# Substitutions in a nanobody designed against an archease domain

The target was an archease domain-containing protein from a candidate division Zixibacteria bacterium. The starting nanobody, a 115-residue VHH, sat against a site on the target's β-strands.

Target sequence: MPFKLTDAHTSGDIGLTATGRDLAELFVDSALGLTSIMVESGGLSERRQIPIALEAETLEKLYLHWLSEIIYLKDAESFLLRGCEIRIFQTEKAILKGVLRGDTIDRQHHILKADVKAVTYYKFRLEQVGEVWQGEVVFDL

Starting nanobody: QVQLQESGGGLVQPGGSLRLSCAASGSIFSIYSMGWYRQPPGKQREWVATIFSDGDTYYADSVKGRFAISRDNAKNTVYLQMNDLKPEDTAVYYCNARRYGGNSWGQGTQVTVSS

In silico complex, binder last:
């Protein structure tokens, strides 16, 4: 499975683990996992498009910024992610560029679930084990 | 801290062309991702095109193949060449300068495509 939801040890929080054969796949699967916490994804269109560019000093920080940006767009732009096309580069810095596709929140047609407030540092990790990328994150609800 | 001023809007017939310009001042222009957004009458603002600081360009599906974004770092200016214009392209067009942690917006320029 590309991602898995887990119970967090703290009350009200939800954990996510994800895998990918490359960084882009891991990032996408993690983001779709986050969307699934917040809404039934099958009701979302891809009509709305948002460009994205992020950079960070490390890949792990980029992963944090990535998930935080998705939460930010939900809060600030009423945007729910359905899919995306991204590329990730590592030079002196870790860089992500691409296009997000999704929908504006519509309470009459979308089945909303939990409200995710933030990414936490609890058990937060991004690592490569063999040829597989793994990510773990706990979200604050 | 970057200030943006759009120009080049106007009234044009379907199938026509316009070129929008956005002059930037204040901060170092070359580090920003520059973009165009539009707000059609009675609708939410929507993304049109982006040119990243490294020159990569991305377009919304609705304008791909008809619009071209470019930048001239020496003139601190970003352009949007709009070809084969359609009535649904009618909107106020906004220039945007973006970097991590902030957005700057111009005041907008009206584009009207009408027969």
């Amino acid at each position: 499975m590309p991602f898995k939801l887990t119970d967090a040890h703290t009350s009200g929080d939800i954990g996510l683990t994800a895998t990918g054969r490359d960084l882009a796949e891991l990032f996408v699967d993690s983001a779709l996992g986050l969307t699934s916490i917040m809404v039934e994804s099958g009701g979302l269109s891809e009509r709305r498009q948002i460009p994205i560019a992020l950079e960070a000093e490390t890949l792990e920080k980029l992963y944090l910024h990535w998930l935080s940006e998705i939460i930010y767009l939900k809060d600030a732009e009423s945007f729910l992610l359905r899919g995306c096309e991204i590329r990730i580069f590592q030079t002196e810095k870790a860089i992500l560029k691409g296009v997000l596709r999704g929908d504006t929140i519509d309470r009459q047609h979308h089945i909303l679930k939990a409200d995710v407030k933030a990414v936490t540092y609890y058990k937060f990790r991004l690592e490569q084990v063999g040829e597989v990328w793994q990510g773990e994150v706990v979200f604050d609800l | 801290q970057v200030q943006l001023q759009e120009s080049g809007g106007g009234l044009v017939q379907p199938g026509g062309s316009l070129r929008l310009s956005c002059a930037a001042s204040g901060s170092i222009f070359s580090i920003y991702s520059m973009g165009w957004y539009r707000q059609p009458p009675g609708k939410q603002r929507e993304w049109v095109a982006t040119i990243f600081s490294d020159g990569d360009t991305y377009y919304a599906d609705s304008v791909k193949g008809r619009f071209a974004i470019s930048r001239d770092n020496a003139k601190n200016t970003v352009y949007l060449q709009m070809n084969d214009l359609k009535p649904e392209d009618t909107a106020v067009y906004y220039c945007n300068a973006r970097r991590y942690g902030g957005n700057s917006w111009g005041q907008g320029t009206q584009v009207t495509v009408s027969s």

All structures and binding effects here, however plausible, were computed rather than measured. Numbering runs sequentially along each chain, without an antibody scheme.

Initially, the nanobody's framework Trp47 rested on target Gln49, Pro51 and Val99, while its Asp61 bonded with target Gln49 and Arg101. The second binding loop, CDR2, supplied aromatic and acidic contacts. Each trial altered the baseline, meaning the best nanobody so far.

## Trial 1

Asp54 to Ser in CDR2 was paired with Arg98 to Tyr in CDR3. Asp54 had formed a salt bridge with target Lys97, and Arg98 had grazed target Pro51. Computed against the baseline, the pair was strongly negative for binding. No reliable complex emerged. Losing the charge pair may have mattered, but the effects could not be separated.

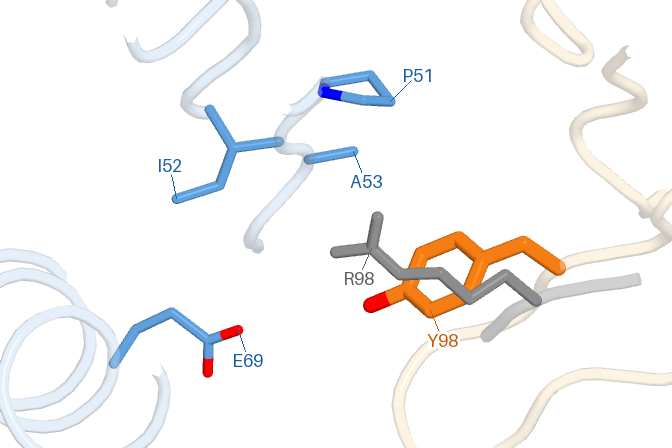
Arg98 to Tyr near target Pro51, Ile52, Ala53 and Glu69, with the old side chain gray, the new one orange and target residues blue. Each close-up shows one of several predicted models, with close polar atoms joined by dashes; a bond that most other predictions lack is treated as absent in the text.

## Trial 2

Tyr58 to Ile in CDR2 accompanied Gly102 to Ser in CDR3. Tyr58 had lain against target Gly98 and Val99, while Gly102 had no stable partner. Given these substitutions, the nanobody was expected to bind better, and it became the baseline.

Ile58 nestled against target Pro51 and Val99, Ser102 remained unengaged, and the nanobody's Phe52 left target Ile52. A branched aliphatic side chain plausibly suited that nonpolar patch, although its effect was not isolated.

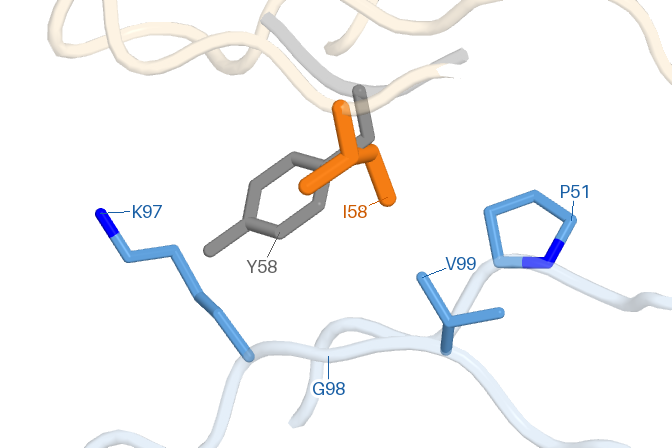
Tyr58 to Ile beside target Pro51, Lys97, Gly98 and Val99.

## Trial 3

Thr50 to Ser and Tyr59 to Arg changed CDR2 residues that had lightly touched target Pro51 and Gln49, respectively. Together they lowered predicted affinity. Ser50 settled against target Pro51, but Arg59 found no partner, and the nanobody's Asp61 stopped resting on target Gln49. Loosening around that glutamine may have outweighed the gain.

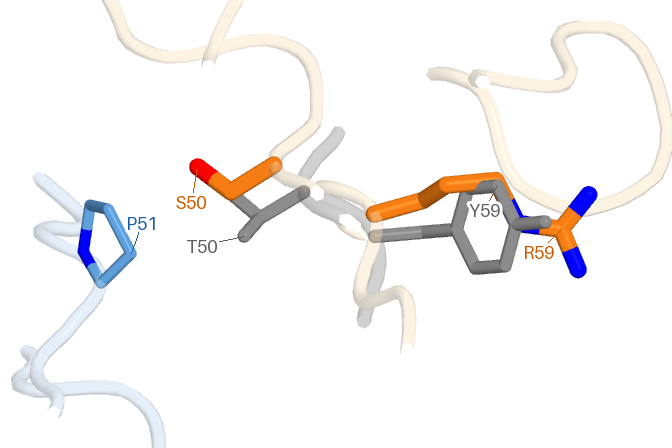
Thr50 to Ser and Tyr59 to Arg, with target Pro51.

## Trial 4

This trial combined Asp54 to Gly, Asp56 to Thr and Ile58 to Val. Both aspartates had paired with target Lys97, Asp56 also with target Arg87, and Ile58 had covered target Pro51 and Val99. Following these substitutions, the target was predicted to be bound far worse.

The nanobody shifted. Gly54 only brushed target Lys97, Thr56 lost contact, and Val58 kept only target Val99. Removing both negative charges from a basic patch was probably costly.

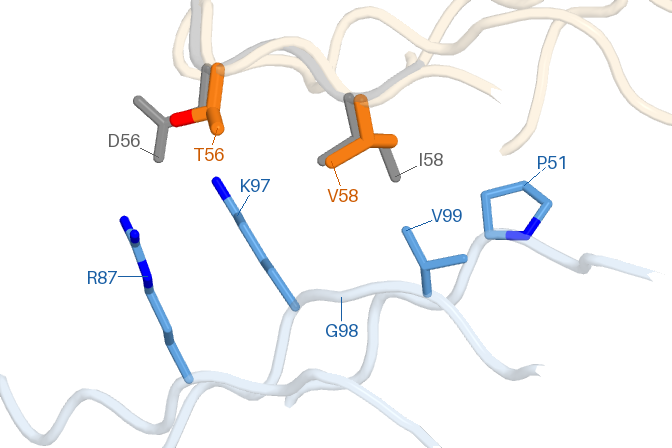
Ile58 to Val and Asp56 to Thr near target Pro51, Arg87, Lys97 and Val99.

## Trial 5

Tyr59 to His replaced a residue that had just reached target Gln49. Predicted binding stayed about level, and the baseline stood. His59 made no lasting contact, suggesting that the tyrosine's glancing touch had been worth little.

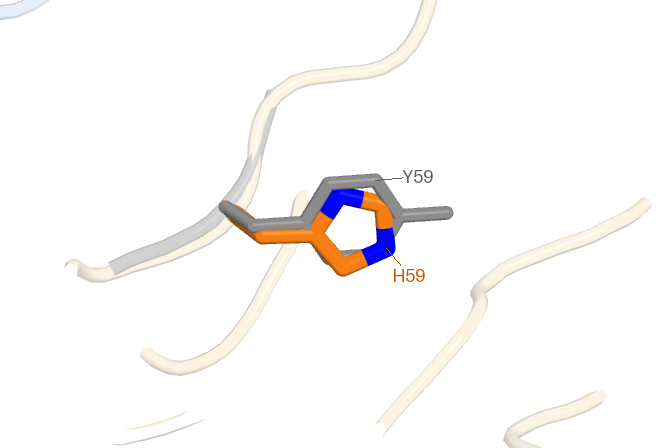
Tyr59 to His, with no target residue close enough to be drawn.

## Trial 6

Thr57 to Pro and Ile58 to Phe in CDR2 joined Arg98 to Gln. Thr57 had been unengaged, Ile58 had contacted target Pro51 and Val99, and Arg98 had skimmed the same proline. The computed outcome was negative for binding.

Phe58 spread across target Arg87, Lys97, Gly98 and Val99 but left Pro51, while Pro57 and Gln98 held no contacts. The nanobody's Phe52 and Asp56 gained packing against target Ile52 and Lys97, respectively. These gains did not explain the decline, though proline may have strained the loop.

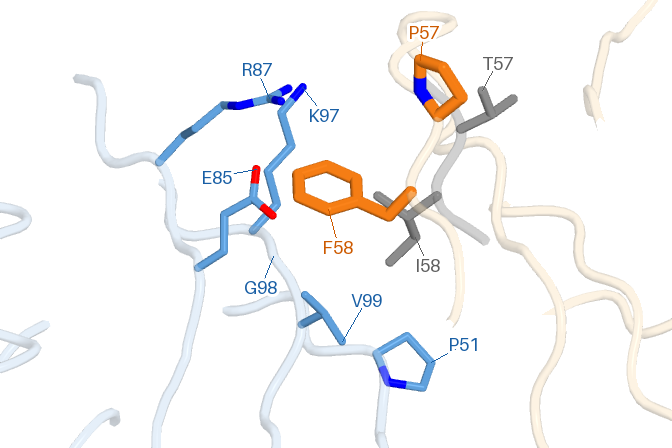
Ile58 to Phe and Thr57 to Pro near target Pro51, Arg87, Lys97 and Val99.

## Trial 7

Thr50 to Pro came with Asp56 to Gly. Thr50 had grazed target Pro51, and Asp56 had bridged target Arg87 and Lys97. So altered, the nanobody was expected to bind far worse, and it could not be placed with confidence. Glycine removed the charge, and proline, lacking a backbone NH, may have disturbed the fold.

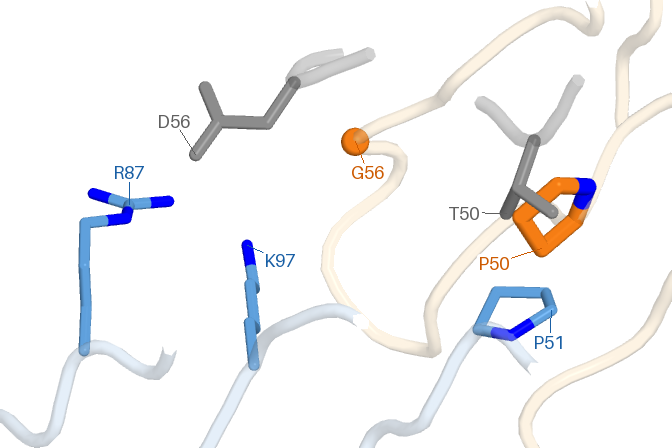
Asp56 to Gly and Thr50 to Pro near target Pro51, Arg87 and Lys97.

## Trial 8

Phe52 to Leu in CDR2 was combined with Asp56 to Gln. The ring had rested on target Ala53 and Lys97, and the acid had paired with target Arg87 and Lys97. The substitutions sharply lowered predicted affinity, leaving the binding position uncertain. Glutamine can hydrogen-bond but cannot form a salt bridge, and leucine lacks a flat face, so either might have contributed.

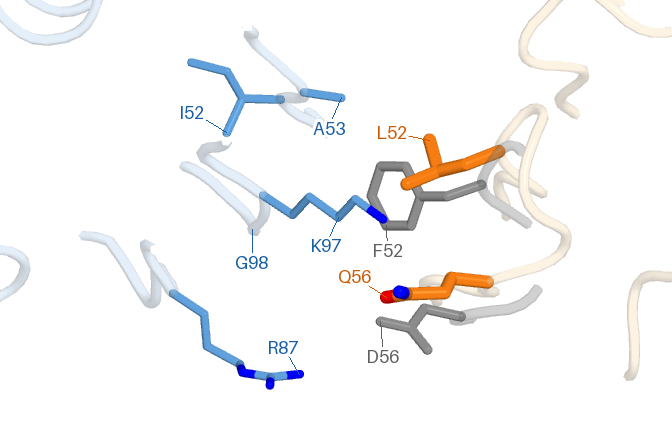
Phe52 to Leu and Asp56 to Gln near target Ala53, Arg87 and Lys97.

## Trial 9

Asp54 to Trp and Arg99 to Ser, the latter in CDR3, replaced the salt-bridge partners of target Lys97 and Glu55, respectively. Afterward, the target was predicted to be bound far worse than by the baseline. No dependable arrangement was found, perhaps because charge pairing was lost in both loops.

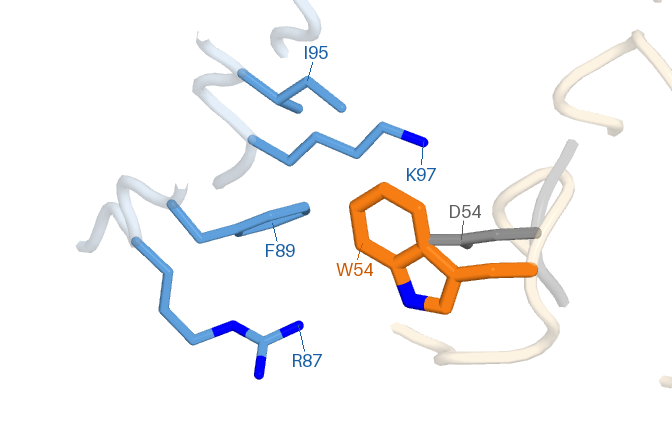
Asp54 to Trp near target Arg87, Phe89, Ile95 and Lys97.

## Trial 10

Asp54 to Tyr and Asp56 to Pro changed the residues facing target Lys97 and, for Asp56, target Arg87. Predicted binding fell steeply, and the complex was poorly defined. As in trial 4, the basic patch had probably been left without its counter-charges.

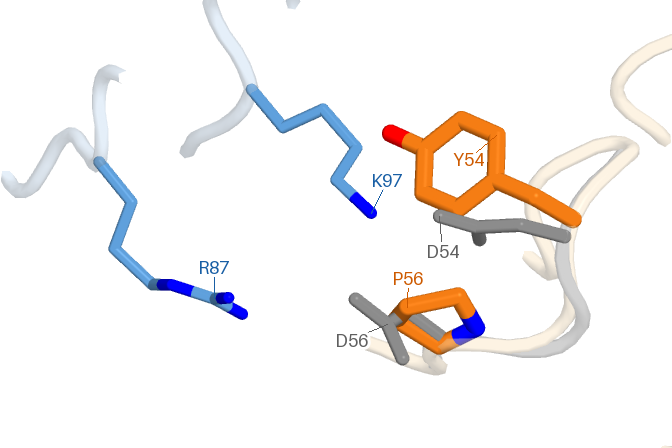
Asp54 to Tyr and Asp56 to Pro, laid onto the earlier design's pose, near target Arg87 and Lys97.

## Trial 11

Arg98 to Lys exchanged a residue in marginal contact with target Pro51. Computed against the baseline, it was positive for binding and was carried forward. Lys98 kept the positive charge but had no persistent partner, so the contacts did not explain the improvement.

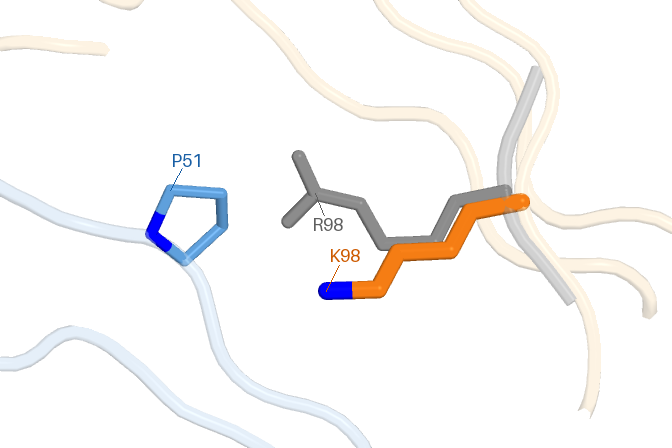
Arg98 to Lys near target Pro51.

## Trial 12

Asp56 to Lys and Tyr59 to Arg were tested with Tyr100 to Gly in CDR3. Asp56 had bridged target Arg87 and Lys97, Tyr59 had brushed target Gln49, and Tyr100 had been unengaged. With these changes, the nanobody was expected to bind far worse. No trustworthy complex formed in the model. Repulsion between Lys56 and the target's basic patch was a plausible cause, though not isolated.

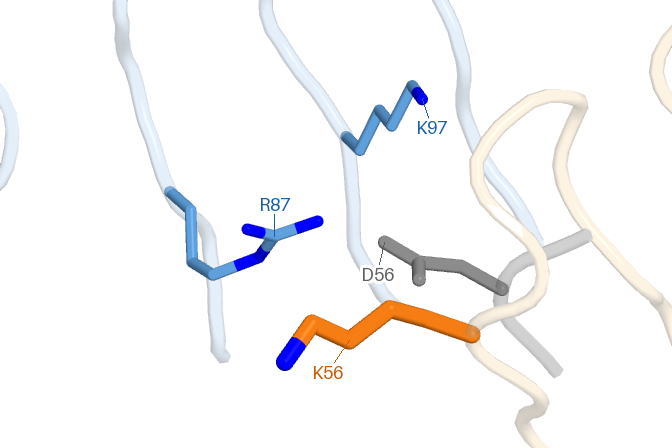
Asp56 to Lys near target Arg87 and Lys97.

## Trial 13

Tyr100 to Arg altered a side chain with no regular target contact. It left predicted affinity essentially unchanged, and the baseline stayed. Arg100 lay near the like-charged target Lys93, apparently at little cost, perhaps because water screened the charges.

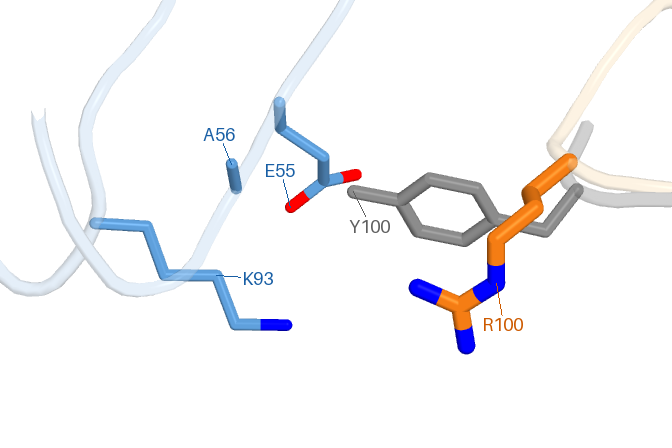
Tyr100 to Arg near target Glu55, Ala56 and Lys93.

## Trial 14

Asp56 to Glu lengthened the side chain that paired with target Arg87 and Lys97. Following this substitution, the target was predicted to be bound about as well as before, and the baseline was kept. Glu56 preserved both salt bridges, suggesting that charge mattered more here than exact length.

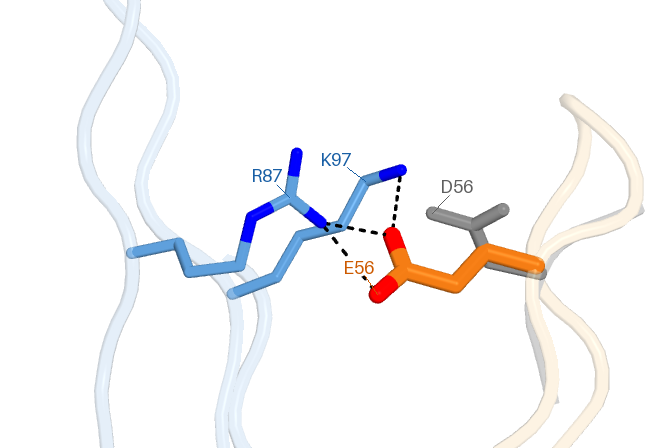
Asp56 to Glu beside target Arg87 and Lys97.

## Trial 15

Phe52 to Leu was paired with Tyr59 to Leu. Phe52 had lain on target Ala53 and Lys97, and Tyr59 had skimmed target Gln49. Predicted binding went down.

Leu52 kept the ring's partners and Leu59 had none, but the nanobody's Ile58 came away from target Pro51 and Val99. Losing that nonpolar contact may have caused the decline. The milder result than in trial 8 hinted that Gln56 had contributed there.

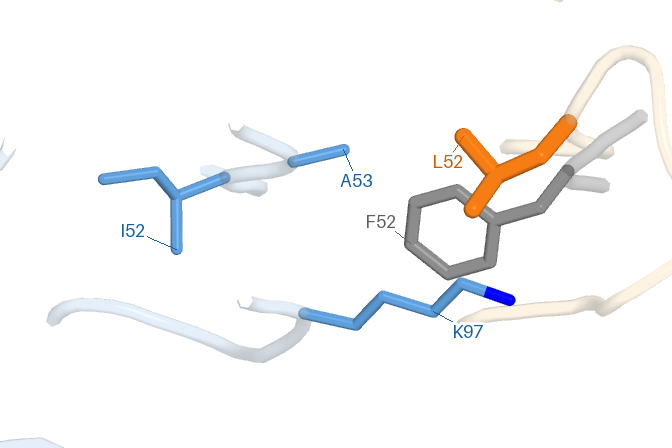
Phe52 to Leu near target Ile52, Ala53 and Lys97.

## Trial 16

Ile58 to Ser accompanied Tyr100 to Arg. Ile58 had covered target Pro51 and Val99, while Tyr100 had lacked a partner. The computed outcome was negative for binding. Ser58 only grazed target Val99, and Arg100 brushed target His65. Since Arg100 alone had been neutral, the small, polar serine was the likelier cause.

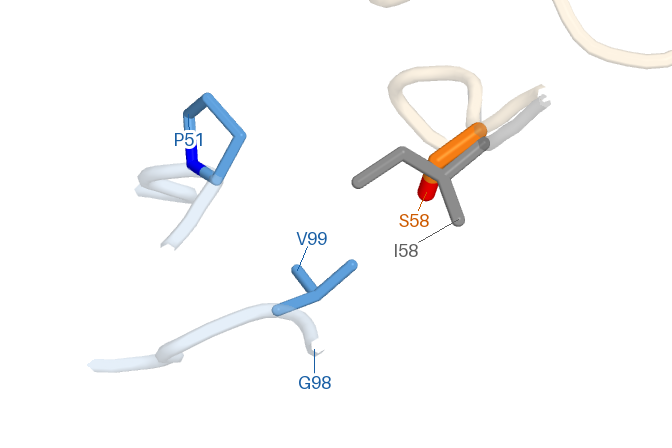
Ile58 to Ser near target Pro51, Gly98 and Val99.

## Trial 17

This trial combined Thr50 to Ser, Phe52 to Arg and Tyr100 to Asp. Thr50 had lightly touched target Pro51, Phe52 had rested on target Ala53 and Lys97, and Tyr100 had been free. The resulting nanobody was expected to bind far worse, and its placement was unresolved. Arg52 would have put positive charge beside target Lys97, one possible explanation.

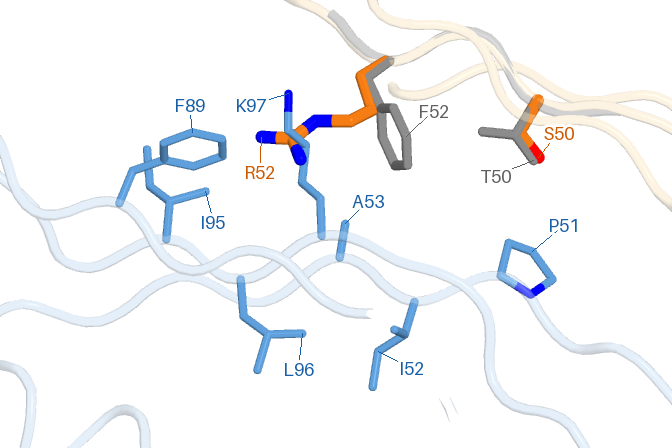
Phe52 to Arg and Thr50 to Ser, laid onto the earlier design's pose, near target Pro51, Ala53 and Lys97.

## Trial 18

Phe52 to Tyr, Asp56 to Glu and Lys98 to Arg were made together. Phe52 had contacted target Ala53 and Lys97, Asp56 had bridged target Arg87 and Lys97, and Lys98 had been unengaged. The combination greatly raised predicted affinity and became the baseline.

Tyr52 kept the ring's contacts and added a hydrogen bond to the backbone of target Gly98, while Glu56 retained the salt bridges. The nanobody shifted, and its Arg98 lay against target Ile50 and paired with target Glu77. Its Thr50 settled on target Pro51, and its Tyr100 reached target Leu54 and His65. In exchange, its Trp47 and Ile58 left target Val99, and its Asp61 lost a backbone hydrogen bond to target Gln49.

Glu56 alone had been neutral, and Arg98 had earlier trailed lysine. The tyrosine hydroxyl may therefore have favored a new position in which arginine became useful, but no variant isolated it.

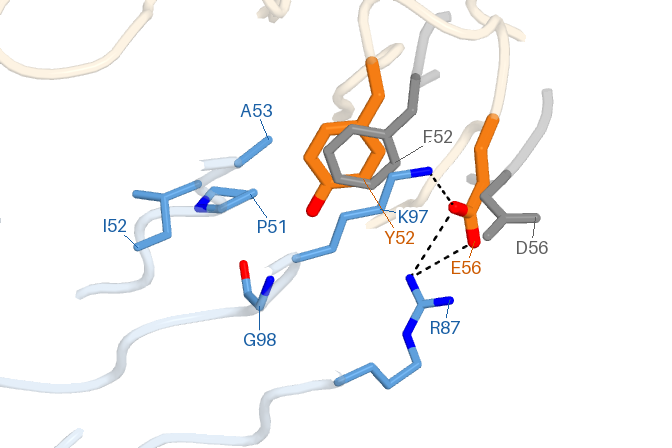
Phe52 to Tyr and Asp56 to Glu near target Ala53, Arg87, Lys97 and Gly98.

## The resulting nanobody

The design from trial 18 was the best overall, with a confidently modelled interface and far better predicted binding than the start. It carried Tyr52, Glu56, Ile58 and Ser102, with position 98 back to arginine.

Final nanobody: QVQLQESGGGLVQPGGSLRLSCAASGSIFSIYSMGWYRQPPGKQREWVATIYSDGETIYADSVKGRFAISRDNAKNTVYLQMNDLKPEDTAVYYCNARRYGSNSWGQGTQVTVSS

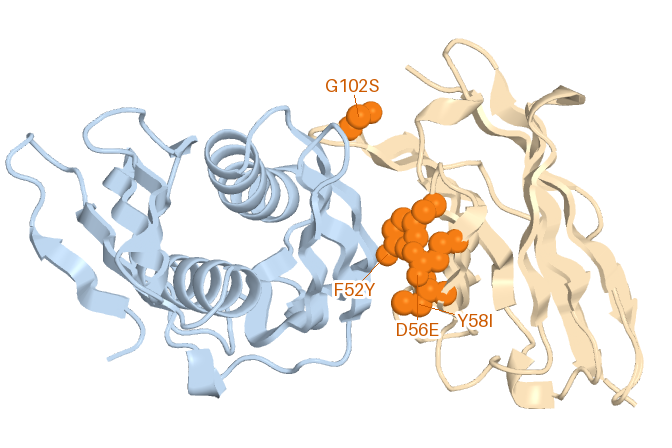
The whole final complex, with the target pale blue, the nanobody pale orange and side chains that differ from the start as orange spheres.

## What the target wanted from a binder

On the target's strands, the predictions favored acidic nanobody residues facing Arg87 and Lys97: aspartate at 54 and either aspartate or glutamate at 56. They favored an aromatic ring at nanobody position 52, with tyrosine also able to bond to the target backbone. The nanobody's Trp47 and Thr50 covered target Pro51. Isoleucine appeared preferable at nanobody position 58, although it was no longer a main contact after the shift.

In the final model, CDR3 also engaged helical parts of the target. Nanobody Arg98 paired with target Glu77, and nanobody Tyr100 lay against target His65, Ser68 and Glu69. The backbone of nanobody Gly101 hydrogen-bonded to target Glu69, and nanobody Asn103 bonded with target Tyr72 and Glu77.

The predictions disfavored removing either CDR2 acid, placing positive charge near target Lys97, shrinking nanobody position 58 and introducing proline into CDR2, although each of these was tested only alongside other substitutions.